The starting design is a nanobody (VHH) of 121 residues, modelled against arsenate reductase. All structures and binding effects described here are predictions, and none has been measured.

Target sequence: MITIYQYPKCSTCQRAMTELKQLVSDFEVIDVKANPPKAQDLKHWMETSGYTIKNFFNTSGNSYRDLGLKDKIDHLSLDEAAELLATDGMLIKRPILIKDGNVLQVGYRKPYQDLNLS

Starting binder sequence: EVQLVESGGGVVQPGGSLRLSCAASGFDFSDYEMSWVRQAPGKGPEWVSSISEDGDATLYADSVKGRFTISRDNSKNTLYLQMNSLRPEDTALYYCARDDDVDGGDPGYVSSQGTLVTVSS

The predicted pose of the binder on its target:
């Protein structure tokens, strides 16, 4: 099961969605603002993906700036980060591509065609 | 005030090369993904390339893969586009864009006037 967490108004997400539709016939689409992932899932992803805690944060967003996270991010525990990300989906880096409950990519970092989607 | 200033455009023959620069000021450059976008005469904007905040992930439109290289120097607040093997269809106004993700707004991107690239035989 392929799942993509995205924000429909984000142009990067729109490009990612266009590519994903060309590669996979059936996948789940979740709007991170409307339906943020649960803290439990975020904790799992951060523990198992090889990405840093900071990689899961949208550092360019208003929510990140408004909370002053630039000065705090290096001091957050994994539990604190997961709880914070779950409270405001606009804090979450997107898109996030998930296969069978595991992260394939956080952000649109390389083409999905270069990932093992099968 | 957020400013993005492009330079390096010009007239070049097919097969030539140009290197574009984009000087950024008024914001914390290293917090933002950056993009190059181009607009050919009579056409809408076309995304060309994007680069992650730390510079370690890059993406390219199919039309430019293998010919263009995006890079950034966060210590100089500067974005670059190395354009090789230029073709007449690469003729466009090139502008850099800050990928900004504002809550509830349009896709968050701030751009400037651009620099003109003309590829003509």
């Amino acid at each position: 099961m392929i799942t993509i967490y995205q924000y429909p108004k984000c142009s990067t997400c729109q490009r990612a969605m266009t590519e994903l539709k060309q590669l996979v016939s059936d996948f789940e689409v979740i709007d991170v603002k409307a339906n943020p992932p649960k803290a439990q899932d975020l904790k799992h992803w951060m523990e198992t993906s090889g990405y840093t805690i900071k990689n899961f944060f949208n550092t360019s967003g208003n929510s990140y700036r408004d909370l002053g996270l630039k000065d705090k991010i290096d001091h957050l525990s994994l539990d604190e980060a997961a709880e914070l990300l779950a409270t405001d989906g606009m804090l979450i880096k997107r898109p996030i591509l998930i296969k069978d409950g595991n992260v394939l990519q956080v952000g649109y970092r390389k083409p999905y065609q270069d990932l093992n989607l099968s | 005030e957020v400013q993005l200033v492009e330079s390096g455009g010009g007239v070049v023959q097919p097969g030539g090369s140009l290197r574009l620069s984009c000087a950024a000021s008024g914001f914390d450059f290293s917090d933002y993904e950056m993009s190059w976008v181009r607009q050919a005469p009579g056409k809408g904007p076309e995304w060309v390339s994007s680069i992650s905040e730390d510079g370690d992930a890059t993406l390219y439109a199919d039309s430019v893969k293998g010919r263009f290289t995006i890079s950034r120097d966060n210590s100089k607040n500067t974005l670059y586009l190395q354009m090789n093997s230029l073709r007449p269809e690469d003729t466009a106004l090139y502008y850099c864009a800050r990928d900004d993700d504002v809550d509830g707004g349009d896709p968050g991107y701030v751009s400037s006037q651009g620099t003109l690239v003309t590829v003509s035989s």

Numbering runs sequentially along each chain and follows no antibody scheme. The binder sits with acidic side chains facing basic ones on the target: Asp31 pairs with Lys70, Glu33 and Glu53 with Lys93, Asp56 with Arg109, Asp101 with Arg94, and Asp103 with Lys33. Binder Trp47 and Ser50 meet target Arg15, while binder Leu59 rests on the target loop from Tyr108 to Pro111. This design is the first reference. Each trial modifies the current reference, and a variant that ranks higher takes its place.

## Trial 1: positions 101 and 104

Changing aspartate 101 to arginine and glycine 104 to serine makes the design rank far lower. In the reference, Asp101 forms a salt bridge with target Arg94 and a hydrogen bond with Asn58, and the Gly104 backbone bonds to target Tyr7. The variant cannot be placed reliably. Repulsion between the two arginines is a plausible cause, though the serine may contribute.

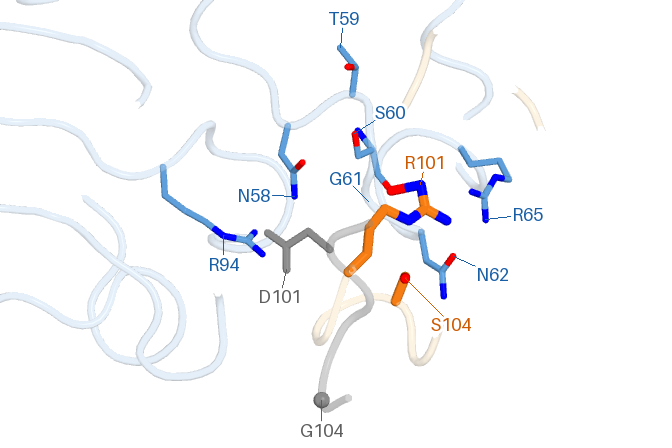
Aspartate 101 to arginine and glycine 104 to serine near target Asn58 and Arg94, with old side chains gray, new ones orange and target residues blue. In every panel, a dashed line is a polar contact in that particular model; a bond that most other predictions lack is treated as absent in the text.

## Trial 2: position 107

With proline 107 to lysine, the modelled interface deteriorates. The proline only grazes target Lys9, the lysine finds no lasting partner, and binder Asp101 loses its hydrogen bond to target Asn58. The rigid proline may help shape the binder's loop, or added positive charge may be unwelcome near Lys9.

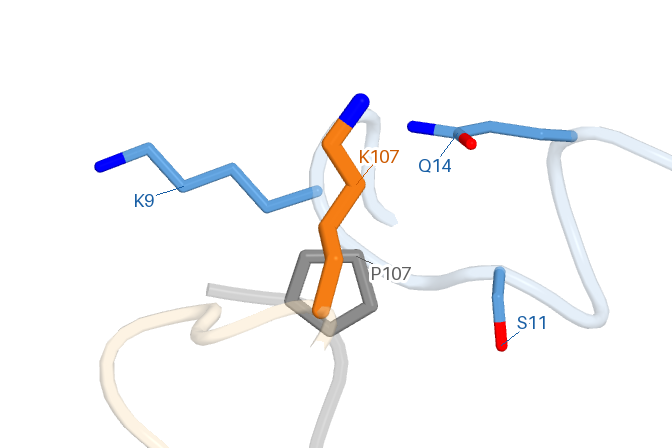
Proline 107 to lysine, with target Lys9, Ser11 and Gln14.

## Trial 3: positions 53 and 59

Glutamate 53 to glutamine, combined with leucine 59 to isoleucine, ranks much lower. No dependable pose emerges. Glutamine lacks the charge that pairs Glu53 with target Lys93, and isoleucine branches closer to the backbone, which could spoil the fit against target Tyr108 through Pro111. Either replacement could be responsible.

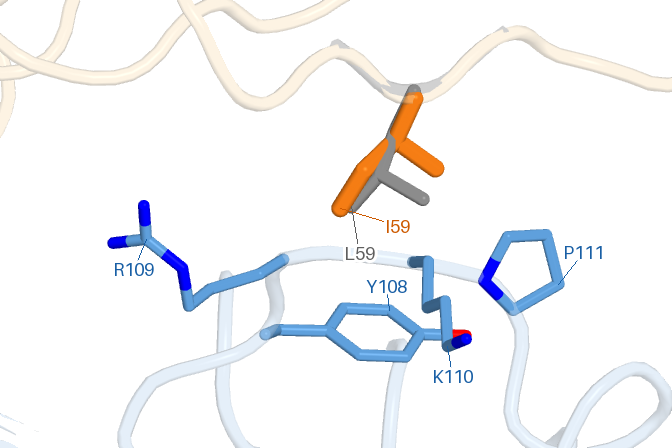
Leucine 59 to isoleucine, overlaid on the reference pose beside target Tyr108 through Pro111.

## Trial 4: position 31

The modelled interface improves on changing aspartate 31 to leucine. The salt bridge from this position to target Lys70 goes, but the leucine keeps the backbone hydrogen bond to target Thr59 and now packs against that residue. Binder Glu53 also gains a hydrogen bond to Thr59. The closer fit seems to outweigh a charge pair that may be worth little in water. Leu31 enters the reference.

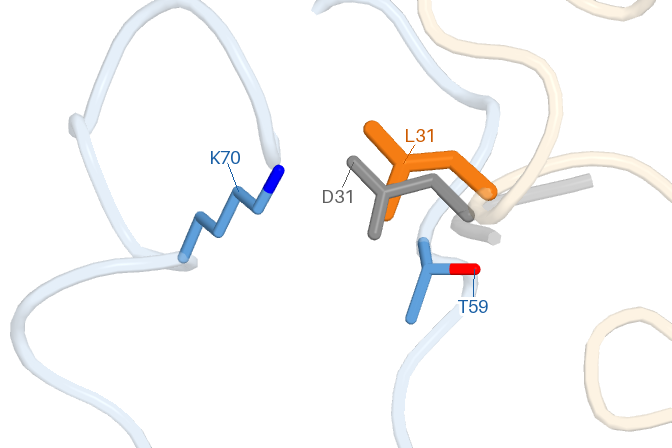
Aspartate 31 to leucine, with target Thr59 and Lys70.

## Trial 5: position 53

Shortening glutamate 53 to aspartate ranks far below the new reference. Glu53 reaches both Thr59 and Lys93 on the target, whereas the variant has no trustworthy placement. The charge is unchanged, which suggests that the reach of one extra methylene group matters.

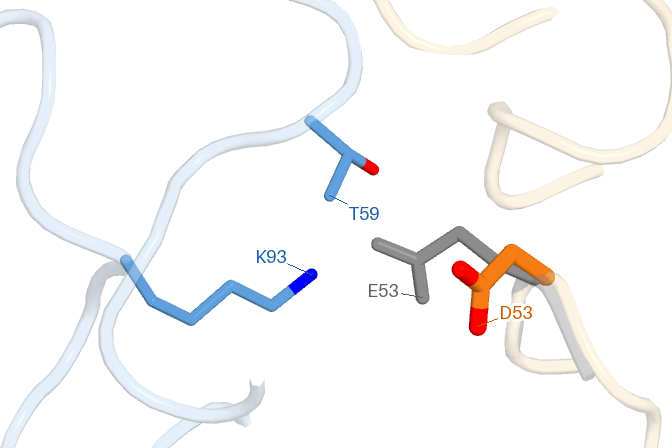
Glutamate 53 to aspartate, overlaid on the reference pose beside target Thr59 and Lys93.

## Trial 6: position 50

Serine 50 to isoleucine makes the modelled interface deteriorate sharply. The serine hydrogen-bonds to Arg15 on a target helix, and the variant yields no convincing pose. Isoleucine is larger and has no hydroxyl, so crowding and the lost bond are both possible causes.

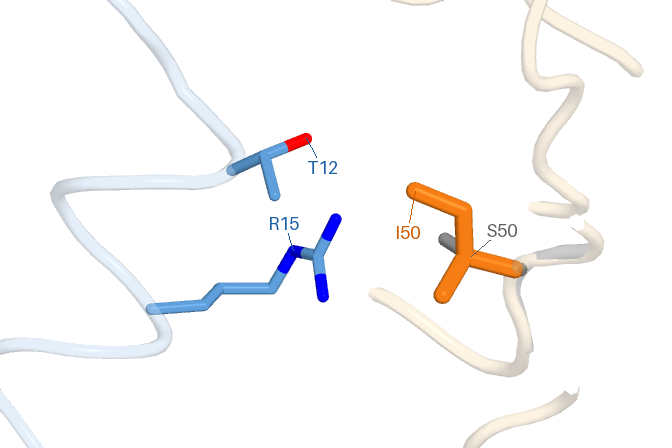
Serine 50 to isoleucine, overlaid on the reference pose near target Thr12 and Arg15.

## Trial 7: positions 31 and 106

Together, leucine 31 to glutamine and aspartate 106 to methionine rank far lower. Gln31 retains the backbone bond and packing with target Thr59 and also touches Lys70. Position 106 has no stable target contact before or after. These contacts do not explain the drop, and neither replacement can be singled out.

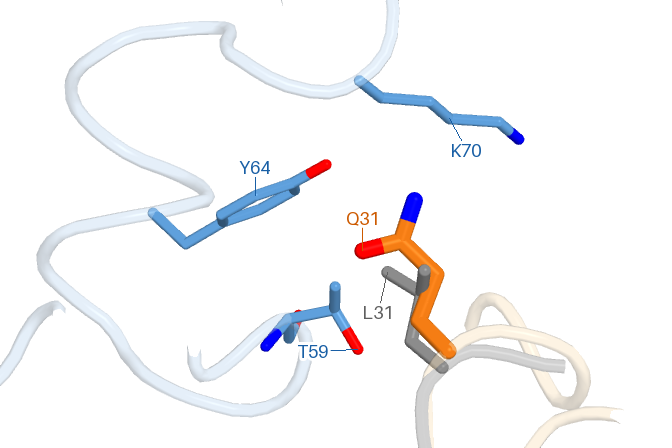
Leucine 31 to glutamine, with target Thr59, Tyr64 and Lys70.

## Trial 8: position 99

A steep fall in rank follows the change of aspartate 99 to tyrosine. The aspartate only brushes target Ser11 and Thr12, yet the variant's position on the target becomes uncertain. There may be no room for an aromatic ring, or the negative charge may help on this basic surface.

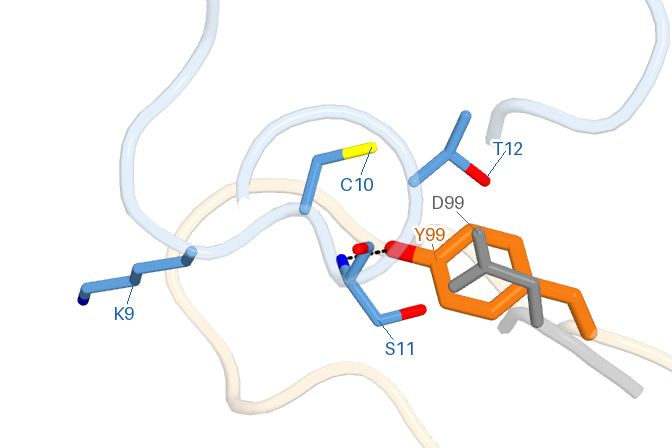
Aspartate 99 to tyrosine, with target Lys9, Cys10, Ser11 and Thr12.

## Trial 9: positions 53 and 104

Glutamate 53 to leucine with glycine 104 to lysine ranks much lower, and no reliable complex is predicted. A leucine side chain cannot reproduce the bonds from Glu53 to target Thr59 and Lys93. Lysine adds bulk and positive charge where Gly104 lightly meets target Asn62 and Met90. Both changes could hurt.

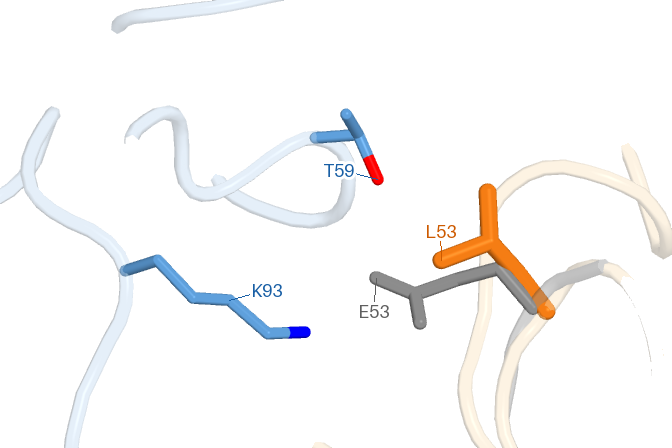
Glutamate 53 to leucine, overlaid on the reference pose beside target Thr59 and Lys93.

## Trial 10: positions 28 and 31

After aspartate 28 to asparagine and leucine 31 to valine, the modelled interface deteriorates greatly. The salt bridge from Asp28 to target Lys70 disappears and the binder shifts. Val31 meets target Ser60 and Arg65 in place of Thr59, binder Tyr32 loses its hold on those same two residues, and binder Trp47 moves from target Arg15 to Arg109. The missing charge, the shorter branched side chain or both may drive the rearrangement.

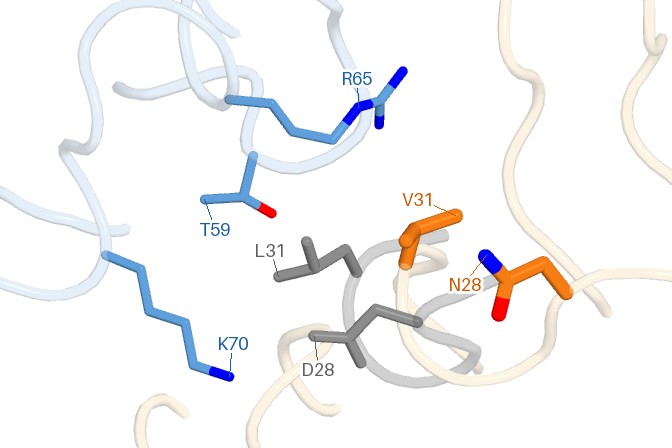
Aspartate 28 to asparagine and leucine 31 to valine, with target Thr59, Arg65 and Lys70.

## Trial 11: position 57

Trimming alanine 57 to glycine ranks higher. Position 57 gives up most of its contact with target Arg109, but binder Thr58 gains a backbone-to-backbone hydrogen bond with that arginine, whose salt bridge passes from binder Asp56 to Asp54. Removing the methyl group probably gives the two backbones the room or flexibility to meet. Gly57 is carried forward with Leu31.

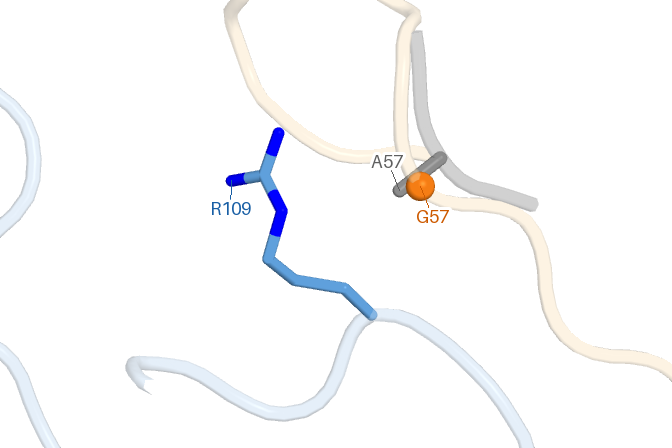
Alanine 57 to glycine, with target Arg109.

## Trial 12: position 53

Glutamate 53 to aspartate, now made alongside Gly57, ranks lower. This time a pose holds: Asp53 keeps the hydrogen bond to target Thr59 but loses the salt bridge to Lys93. New packing between binder Val102 and target Asn62 does not make up the difference. The penalty is milder than in trial 5 and again points to side-chain length.

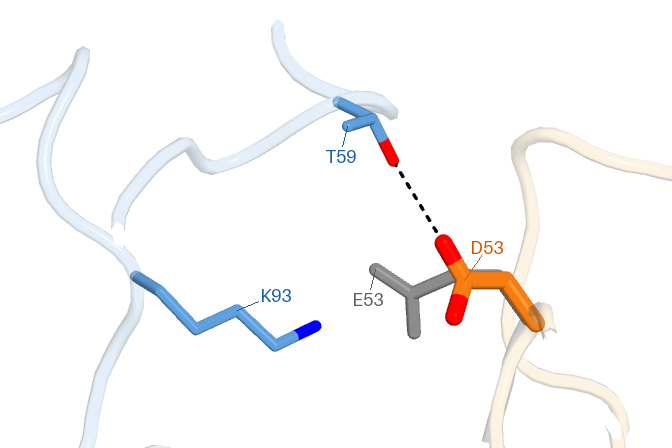
Glutamate 53 to aspartate, with target Thr59 and Lys93.

## Trial 13: positions 52 and 102

Serine 52 to threonine and valine 102 to glycine together improve the modelled interface. With its extra methyl group, Thr52 packs against target Arg109, which the serine hardly reaches. Gly102 gives up the valine's packing on target Lys9, while binder Asp100 gains backbone hydrogen bonding with target Ser11 and binder Asp99 pairs with target Arg15. Glu53 loses its bond to target Thr59. A more flexible binder loop may settle closer to the target, but the two effects cannot be separated. Both replacements join the reference.

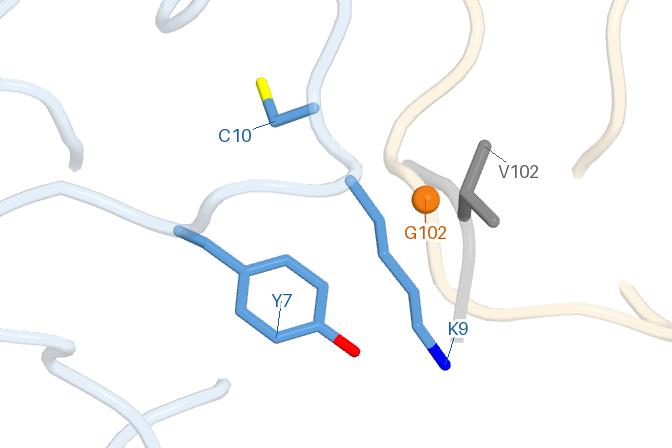
Valine 102 to glycine, with target Tyr7, Lys9 and Cys10.

## Trial 14: position 57

Changing glycine 57 to histidine ranks far lower. The histidine packs and hydrogen-bonds with target Arg109, but binder Thr52, Asp54 and Thr58 all lose their contacts with it. Gains elsewhere, at target Thr59 and Gly61, do not compensate. The ring appears to displace a more valuable network than it supplies.

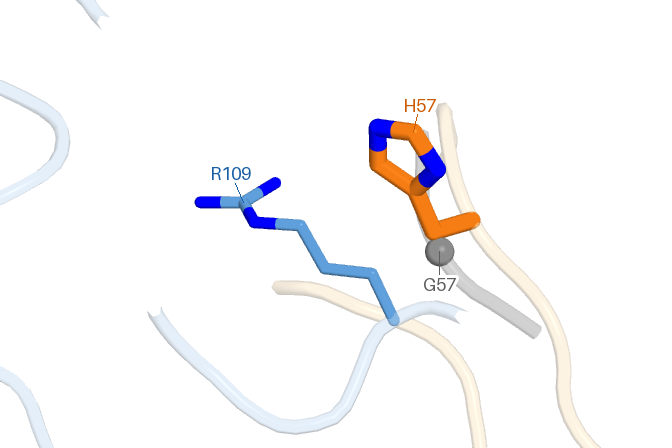
Glycine 57 to histidine, with target Arg109.

## Trial 15: position 56

Aspartate 56 to glutamate leaves the ranking essentially unchanged. Either acid makes only glancing contact with target Arg109, which is already paired with binder Asp54, so length seems to matter little here. The reference keeps Asp56.

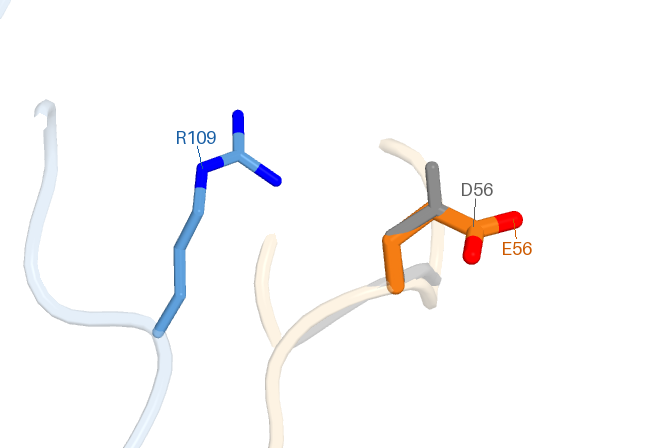
Aspartate 56 to glutamate, with target Arg109.

## Trial 16: position 100

With aspartate 100 to threonine, the design ranks about level with the reference. The hydrogen bonds to target Ser11 persist, as is reasonable for bonds made through the backbone. Threonine adds packing on Ser11, while binder Asp103 loses a hydrogen bond to target Asn62, and these changes may offset each other. Asp100 stays.

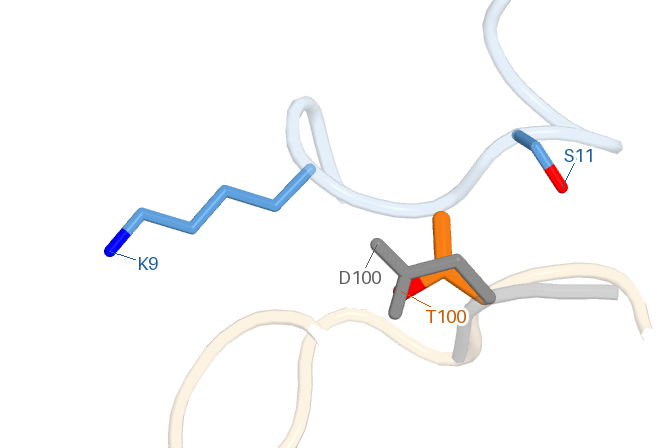
Aspartate 100 to threonine, with target Lys9 and Ser11.

## Trial 17: position 59

The modelled interface deteriorates severely with leucine 59 to phenylalanine. Leucine lies along target Tyr108 through Pro111, whereas phenylalanine touches only Arg109. The binder changes position, its Glu33 and Trp47 engaging Arg109 while its Asp28 and Leu31 let go of target Lys70 and Thr59. The larger, flat ring probably cannot fit where the leucine does.

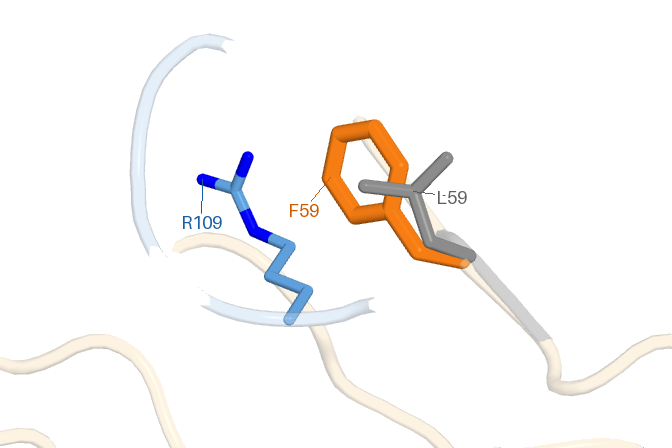
Leucine 59 to phenylalanine beside target Arg109, with the reference binder overlaid on the new pose.

## Trial 18: position 57

Glycine 57 to valine ranks much lower. The binder moves, leaving Val57 in faint contact with target Asn55. Binder Trp47 and Ser50 lose target Arg15, and binder Glu33 trades target Thr12 for Arg109. Alanine, histidine and valine all fare worse than glycine, consistent with a position that has little room for a side chain.

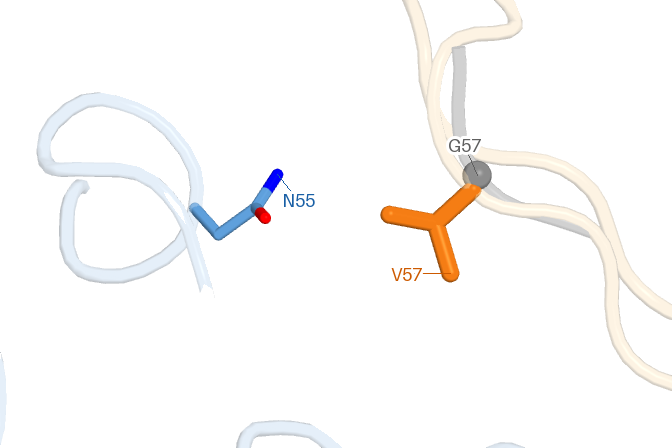
Glycine 57 to valine near target Asn55, with the reference binder overlaid on the new pose.

## The final design

The best design is the reference set in trial 13, which ranks far higher than the start and has a confidently predicted interface. It carries aspartate 31 to leucine, serine 52 to threonine, alanine 57 to glycine and valine 102 to glycine.

Final binder sequence: EVQLVESGGGVVQPGGSLRLSCAASGFDFSLYEMSWVRQAPGKGPEWVSSITEDGDGTLYADSVKGRFTISRDNSKNTLYLQMNSLRPEDTALYYCARDDDGDGGDPGYVSSQGTLVTVSS

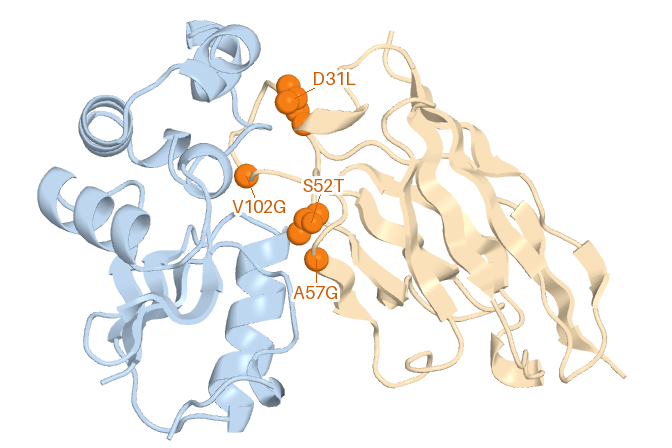
The whole final complex, with the target pale blue, the binder pale orange and side chains that differ from the start as orange spheres.

## What the target wants

The predictions favor a binder whose acids are placed to meet the target's basic residues: Asp28 at Lys70, Glu33 and Glu53 at Lys93, Asp54 at Arg109, Asp99 at Arg15 and Asp101 at Arg94. Reach appears to count as well as charge, since glutamate outranks aspartate at binder position 53 in both settings tried.

Around these pairs, the models favor moderate nonpolar packing, with binder Leu31 on target Thr59 and binder Leu59 along target Tyr108 through Pro111. Small, polar Ser50 joins Trp47 in holding target Arg15. Glycine is preferred at binder position 57, apparently because it lets its neighbors engage target Arg109. Thr52 and Gly102 are supported only as a pair, while positions 56 and 100 tolerate glutamate and threonine, respectively.

The predictions argue against the bulkier residues tried at binder positions 50, 57, 59 and 99, and against shortening Glu53. Every variant that adds a lysine or arginine also ranks lower, although only proline 107 to lysine is tested alone. A replacement is best judged across the whole modelled interface, because a side chain can gain contacts of its own while costing its neighbors theirs.